# Designing a nanobody against an Acidocella DUF2147 protein

The target is a DUF2147 domain-containing protein from Acidocella sp.; the sequence shown may be one domain of it.

Target sequence: MRRNGYLALLFGALLFAPLTPAHATPSTVAASGQMMDEPPIGRWMTPDRDAVIQIAPCGTELCGQIVGMVLQPTDPVPRDWTGASLCGLTIIHAAAEREGDGRVLWRGSIINPHDGAAYHAQLTVGADHRLHLRGYVALPVFGLTQRWTAYNGPDATMDCRLSPTPRPMMTSASS

Starting nanobody (VHH), 113 residues: EVQLVESGGGVVQPGGSLRLSCVASRIILSKSYMAWYRQTPGNQRDWLATIFPGDLTTYADSVKGRFTVSRDNAKNTVYLQMNSLRPEDTALYYCRDYTYNYWGQGTLVTVSS

A model of the two together, with the target as the first chain:
Amino acid sequence: MRRNGYLALLFGALLFAPLTPAHATPSTVAASGQMMDEPPIGRWMTPDRDAVIQIAPCGTELCGQIVGMVLQPTDPVPRDWTGASLCGLTIIHAAAEREGDGRVLWRGSIINPHDGAAYHAQLTVGADHRLHLRGYVALPVFGLTQRWTAYNGPDATMDCRLSPTPRPMMTSASS
Amino acid sequence: EVQLVESGGGVVQPGGSLRLSCVASRIILSKSYMAWYRQTPGNQRDWLATIFPGDLTTYADSVKGRFTVSRDNAKNTVYLQMNSLRPEDTALYYCRDYTYNYWGQGTLVTVSS
């Protein structure tokens, strides 16, 4: 049985792979005031389209749980570093923190479920209606930013399986 | 089952004030994330303000300084105090609960001479 490589890619890409796209300058709508104050609550699809994470209140904080994984029909449900199922695993904890300029940022941690390592995380919702998640070890300037898209598709099964044929959002990708 | 009922909408002149209420049932308001949104015809709902457990509040830039969100836990009610109203504030206003993702039916605010 292979370890679930696409979940490894999801979390590896978050943390230390030098994902150096050519110096494309997306118009980072770093709208400094608007995007940071809306809570990042919702269901979010990861950039590799491998997983859906639900971010919701858990006490006074927000928690992100794995609620969906895109799996081939014969793939087993992946397990974390302790051997427990990834389905329902809480991988994000975040709290609102007031900045010196009065804005609110969502800061906390994200866990790599393959090895249990925790990294710092900053979460905002952008004007593009995407979750901007920046993961880092020491300082945010050395981190990597991912953009997760809102997930409005069907619920996963009780073991977090999502349909293996998601609707294409960008066609002509190779199979 | 959670229910959110907004009230207090109406017609007001520019520069006027209005207070909206959102009465919640079957949730513990002091432990809830609650928000106000508004919607104009043909557009998506715009986030306006959130009140968190405790005293923390956040506002969209378009309403900061003019609108204030608050709650009264004894009445299980969230309020939106709207001051210095402008014609562009005319909209259907919604209350939202983030824990269960419930929305109220909305209350209409019209700002016109």

The site on the target combines strand residues Pro57, Glu61, Leu62, Ala96, Arg98, Arg103, Val104 and Trp106 with loop residues Asp37, Glu38, Pro39, Ile41, Gly59 and Thr60. Numbering is sequential along each chain and follows no antibody scheme. Every structure and binding outcome here comes from computation rather than experiment.

Each design modifies the running best, which at first is the starting nanobody.

## 1. L56D and Y98W

What is the binding outcome of L56D with Y98W? Predicted binding is impaired, and neither change is kept.

In the binder, CDR2 Leu56 grazes target Ala96 and Arg98, while CDR3 Tyr98 rests on target Pro39 and Ile41. With the added charge and larger ring, the nanobody cannot be placed reliably, so contacts cannot explain the loss.

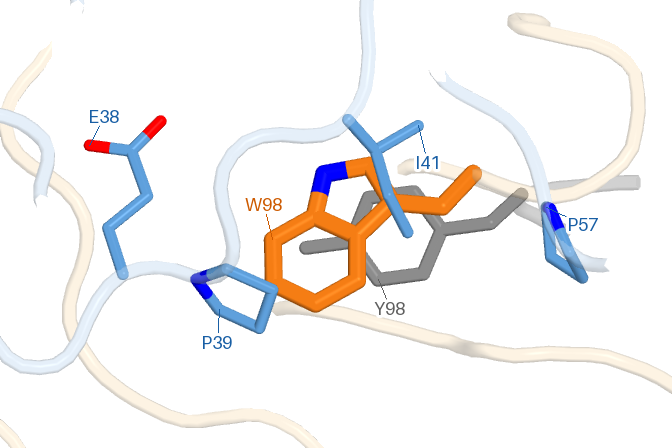
Y98W is shown with the old side chain in gray, the new one in orange, and target Glu38, Pro39, Ile41 and Pro57 in blue. These views use one predicted model apiece and draw its polar contacts as dashes; the discussion ignores those that don't recur across predictions.

## 2. Y59L

Is Y59L deleterious to binding? No, it is predicted to be neutral, and the running best stands.

Tyrosine and leucine at this binder CDR2 position both merely brush target Asp37, which suggests that the ring contributes little.

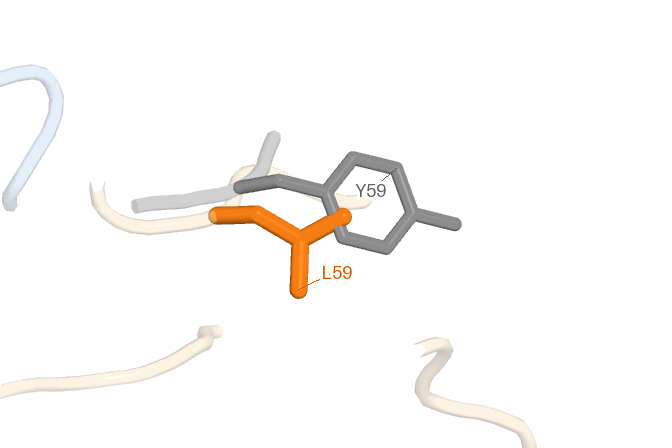
Y59L is shown with no target residue near enough to draw.

## 3. Y98R

Suppose someone swaps in Y98R. Would that be an upgrade? No, the prediction is more of a wash, so tyrosine stays.

Binder Tyr98 lies against target Pro39 and Ile41. Arginine instead forms a salt bridge with target Glu38, hydrogen-bonds to the Ile41 backbone and leans on Trp44. The nanobody also sits differently, so these interactions may simply offset what the old arrangement offers.

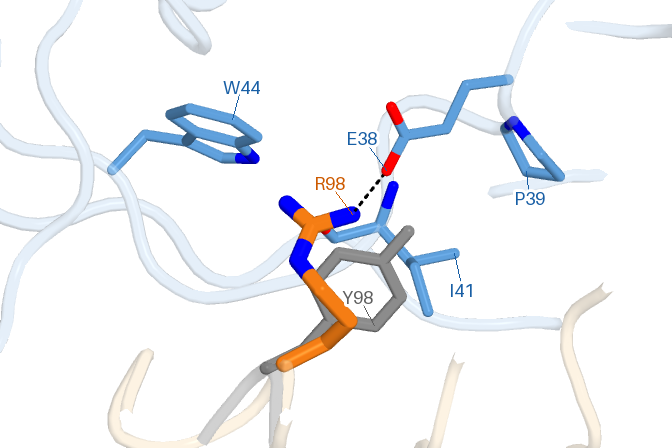
Y98R is shown near target Glu38, Pro39, Ile41 and Trp44, with the old binder laid onto the new pose.

## 4. Y33F

Were the binder to carry Y33F, how would it fare? It is predicted to bind far better, and it becomes the running best.

Binder Tyr33, in CDR1, contacts target Pro57 and Leu62 and hydrogen-bonds to the Thr60 backbone. Phenylalanine gives up that bond and nestles among target Ile41, Pro57, Thr60, Leu62 and Trp106. A buried hydroxyl must shed water and satisfy a strict geometry, so a plain ring probably suits this largely nonpolar pocket better.

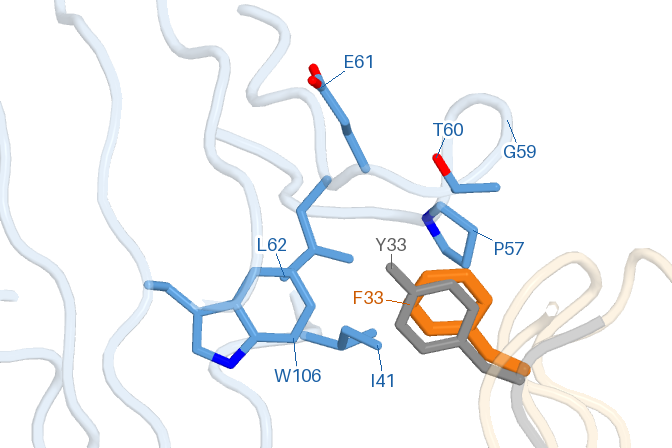
Y33F is shown among target Ile41, Pro57, Thr60, Leu62 and Trp106.

## 5. F33Y and T57L

Does F33Y with T57L weaken the interaction? Yes, the modelled interaction is far weaker, and both changes are dropped.

Beforehand, binder Phe33 occupies its pocket and CDR2 Thr57 just reaches target Arg98. Afterwards, no dependable placement emerges. Restoring the hydroxyl reverses the preceding gain and is a plausible cause, though this pair does not isolate it.

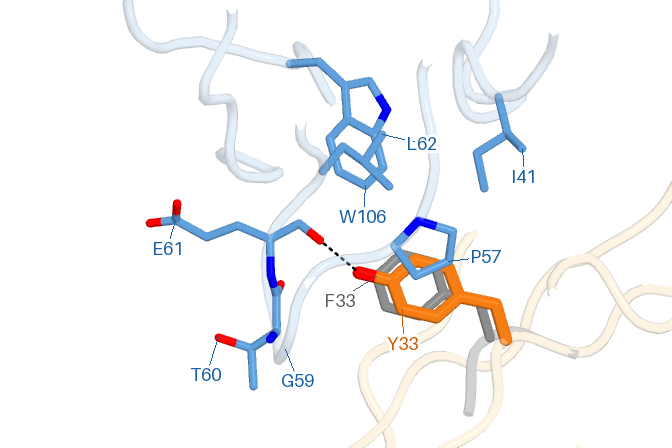
F33Y is shown beside target Ile41, Pro57, Thr60, Leu62 and Trp106.

## 6. F33Y and F52L

How would you characterise F33Y with F52L? Computed binding is impaired, so the running best stands.

Binder Tyr33 stays in the pocket and hydrogen-bonds to the target's Thr60 backbone. In CDR2, binder Phe52 touches target Pro39 and Trp106, whereas leucine keeps only Trp106. Binder Tyr98 also leaves target Pro39. Either change could contribute to the loss.

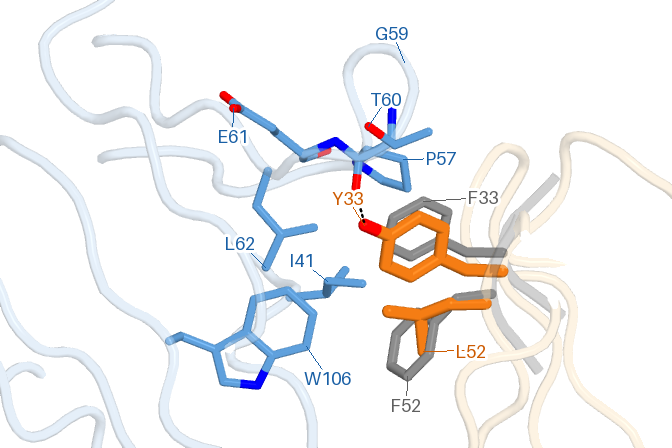
F33Y and F52L are shown with target Ile41, Pro57, Thr60, Leu62 and Trp106.

## 7. F33S and Y98E

Is F33S with Y98E deleterious? Yes, it is predicted to be severely so, and neither change is kept.

Binder Phe33 fills the pocket, and binder Tyr98 covers target Pro39, Ile41 and Pro57. The new design finds no trustworthy bound arrangement. A small polar serine and a charged glutamate are presumably poor substitutes for rings on this nonpolar surface, though their separate costs are unknown.

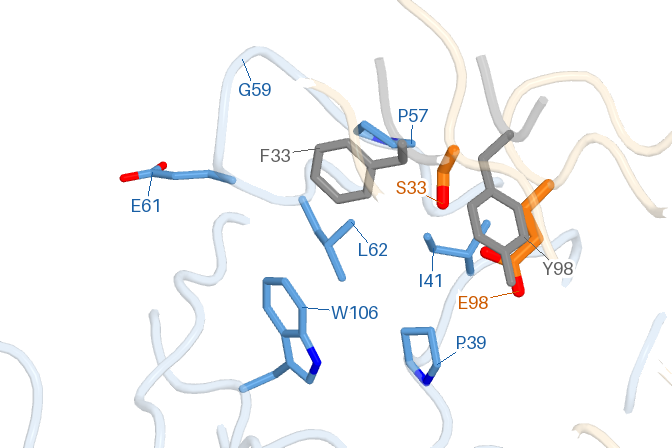
F33S and Y98E are shown with target Pro39, Ile41, Pro57, Leu62 and Trp106.

## 8. G54T and T99N

Suppose G54T and T99N go in together. Would that be an upgrade? Yes, it is a predicted upgrade, and both join Y33F in the running best.

Binder Gly54, in CDR2, has no lasting contact, whereas threonine reaches target Thr60. In CDR3, binder Thr99 skims target Pro57, whereas asparagine settles against it. The added packing may outweigh binder Tyr98 losing target Pro39, but neither change can take the credit alone.

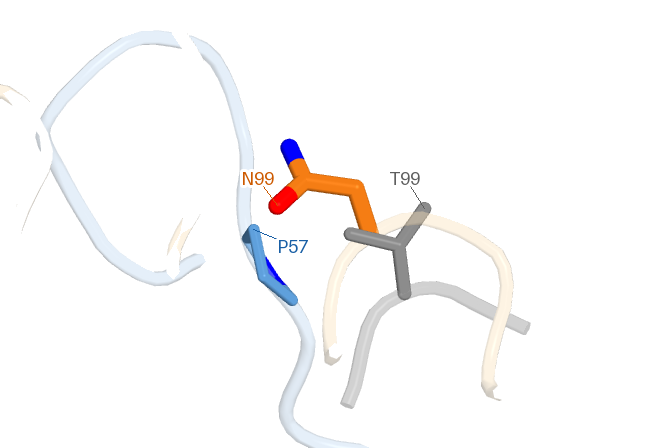
T99N is shown next to target Pro57.

## 9. T58L

Were the binder to carry T58L, how would it compare with the running best? It is expected to bind far worse, so threonine stays.

Binder Thr58, in CDR2, touches target Asp37 and Val104 and hydrogen-bonds to the Asp37 backbone. Leucine contacts target Pro39 and Val104 but has no hydroxyl for that bond.

Elsewhere, binder Phe52 leaves target Pro39, and binder Thr57 loses a backbone hydrogen bond to target Arg98. Binder Tyr37 gains a hydrogen bond to target Glu38, and binder Tyr98 regains target Pro39, apparently too little to repay the disturbance in CDR2.

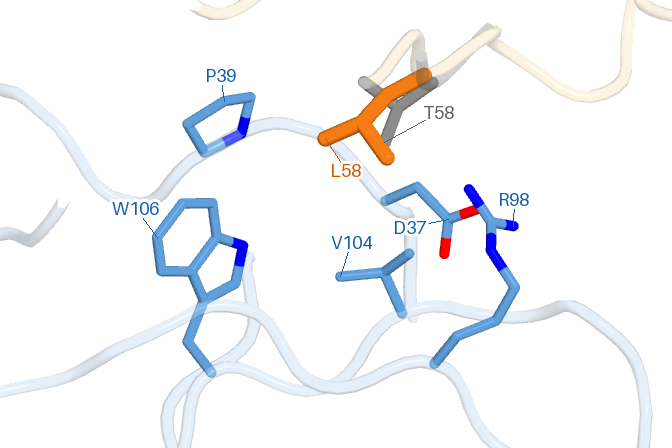
T58L is shown among target Asp37, Pro39, Arg98, Val104 and Trp106.

## 10. N99F

Does N99F weaken the interaction or tighten it? The predicted interaction weakens greatly, and asparagine stays.

Binder Asn99 sits against target Pro57, which phenylalanine hardly touches. Aromatic rings often pair well with proline, but this one may be too bulky to take up a useful position.

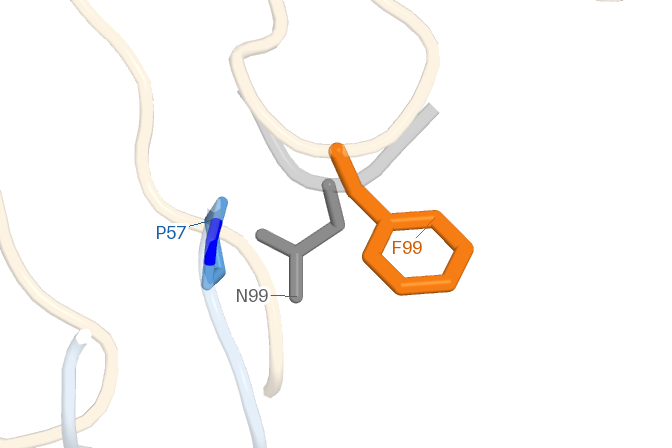
N99F is shown beside target Pro57.

## 11. T57P and Y98F

What outcome follows from T57P with Y98F? Modelled binding is badly impaired, and both changes are discarded.

In the running best, binder Thr57 hydrogen-bonds through its backbone to target Arg98, and binder Tyr98 rests on target Ile41 and Pro57. The new complex is too uncertain to read. Proline restricts the backbone and removes its amide hydrogen, which could disrupt that bond, but the lost tyrosine hydroxyl may also matter.

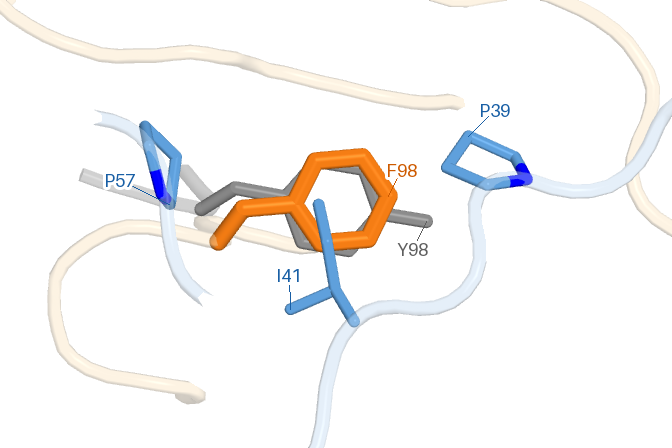
Y98F is shown near target Pro39, Ile41 and Pro57.

## 12. F33W and Y59F

Is F33W with Y59F deleterious or advantageous? It is deleterious to predicted binding, so the running best stands.

Binder Phe33 now contacts target Pro57, Thr60 and Leu62. Tryptophan adds target Ile41, Glu61 and Trp106, plus a hydrogen bond to the Gly59 backbone. Binder position 59 still only grazes target Asp37, but binder Thr58 loses its bond to that residue's backbone. The larger ring may shift the nanobody, although Y59F cannot be ruled out. More contact at one position need not improve the whole interface.

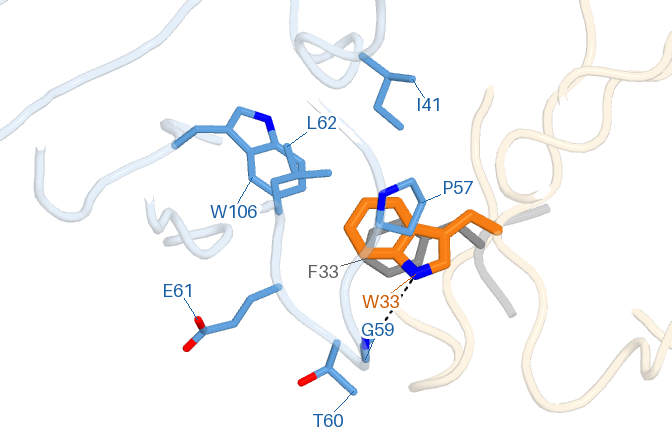
F33W is shown among target Ile41, Pro57, Gly59, Thr60, Glu61, Leu62 and Trp106.

## 13. F33Y

Suppose F33Y goes in alone. Would that be an upgrade? No, it is a predicted downgrade, and phenylalanine stays.

Both rings contact target Pro57 and Leu62, but tyrosine trades packing against target Thr60 for a hydrogen bond to its backbone. As in design 4, the bond seems not to repay the cost of accommodating the hydroxyl.

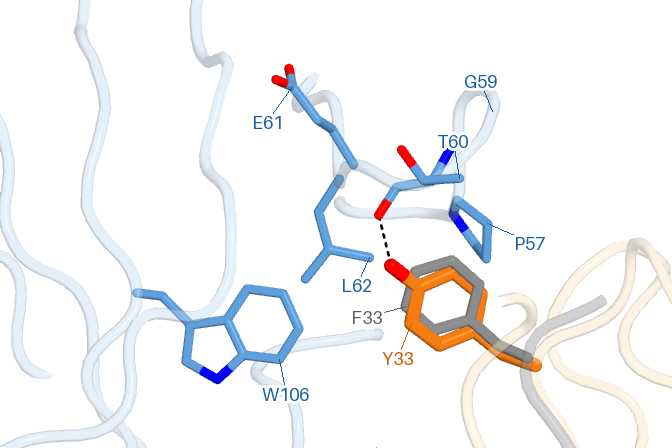
F33Y is shown with target Pro57, Thr60, Leu62 and Trp106.

## 14. T57L

Were the binder to carry T57L, how would it fare? Its computed binding is on par with the running best, which stays as it is.

Threonine and leucine make the same backbone hydrogen bond to target Arg98, which probably explains the tolerance. This also points towards F33Y as the problem in design 5, though the surrounding sequence differs.

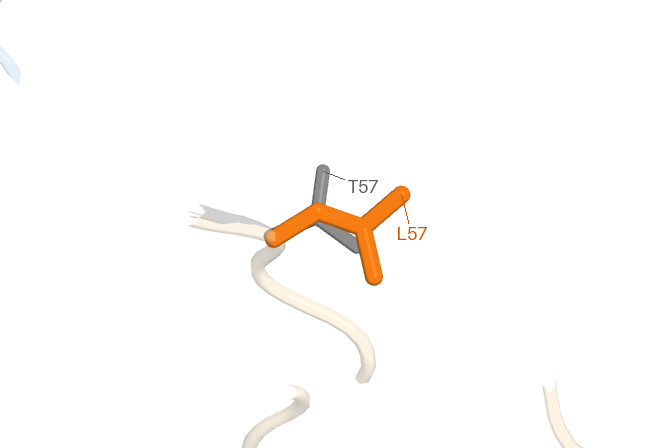
T57L is shown without target residues, as none lies close enough to draw.

## 15. P53D and T57V

Does P53D with T57V tighten the interaction or weaken it? The predicted interaction is much weaker, and neither change is kept.

Binder Pro53, in CDR2, presses against target Thr60, while aspartate only skims Gly59 and Thr60. Binder Val57 loses the backbone bond to target Arg98. As in design 9, binder Tyr37 bonds to target Glu38 and binder Tyr98 reaches target Pro39, without rescuing the design. Replacing a rigid proline with a charge may reshape the loop, but valine could share the blame.

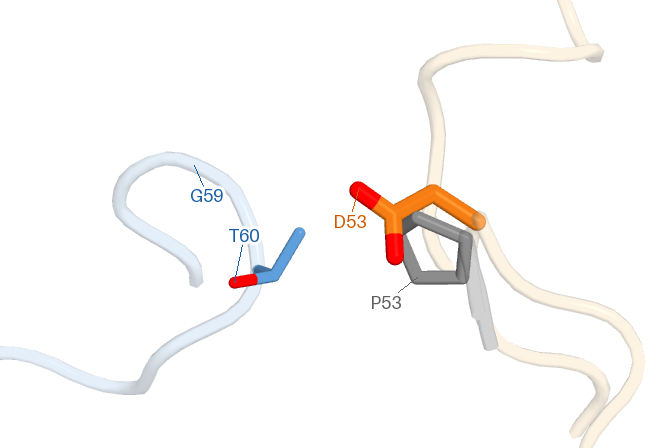
P53D is shown near target Gly59 and Thr60.

## 16. F52L

How would you characterise F52L alone? Predicted binding is improved, and this design becomes the running best.

Binder Phe52 contacts target Pro39, Ala96 and Trp106. Leucine keeps only Trp106, but binder Leu56 now meets target Val104. The smaller side chain may let CDR2 settle more comfortably against the strands. Design 6 includes this same change, a reminder that a losing pair can contain a change worth trying alone.

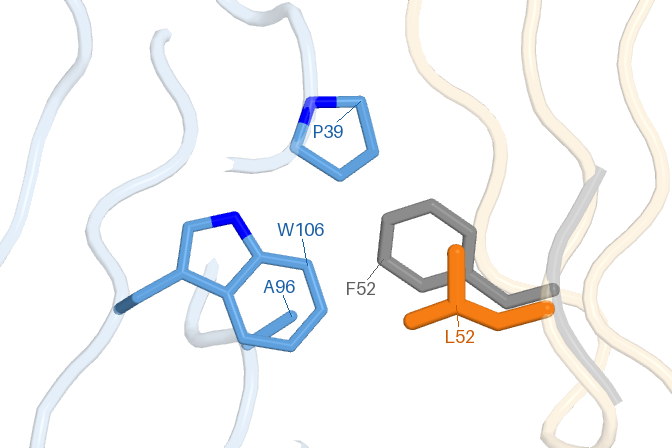
F52L is shown with target Pro39, Ala96 and Trp106.

## What this target wants from a binder

Design 16 is the overall best, carrying Y33F, F52L, G54T and T99N. It is predicted to bind far better than the start, and its interface is modelled with confidence.

Final sequence: EVQLVESGGGVVQPGGSLRLSCVASRIILSKSFMAWYRQTPGNQRDWLATILPTDLTTYADSVKGRFTVSRDNAKNTVYLQMNSLRPEDTALYYCRDYNYNYWGQGTLVTVSS

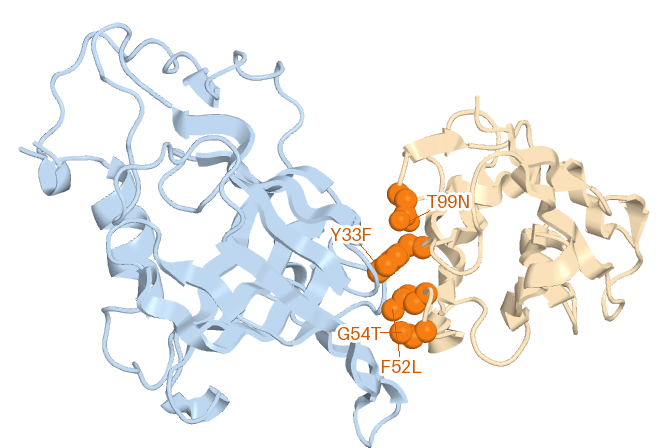
The whole final complex shows the target in pale blue, the binder in pale orange, and side chains that differ from the start as orange spheres.

The predictions most clearly favor phenylalanine at binder position 33, in the pocket around target Pro57, Leu62 and Trp106. In CDR2, they favor a modest nonpolar leucine at 52 against target Trp106, and threonine at 58 to hydrogen-bond with the target's Asp37 backbone. Binder Pro53 and Thr54 cover target Thr60, binder Leu56 meets target Val104, and binder position 57 bonds through its backbone to target Arg98 as either threonine or leucine.

In CDR3, the favored design places binder Tyr98 on target Ile41 and Pro57, with the compact binder Asn99 also on Pro57. Other contacts are present but untested: binder Trp47 and Thr50 lie against target Pro39, while binder Asp61 and Lys64 form salt bridges with target Arg103 and Asp37, respectively.

The predictions argue against tyrosine at binder position 33, leucine at 58 and phenylalanine at 99. Paired changes also cast doubt on serine or tryptophan at 33, aspartate at 53 and proline at 57. Overall, they favor well-fitting side chains that preserve the hydrogen bonds between CDR2 and the target.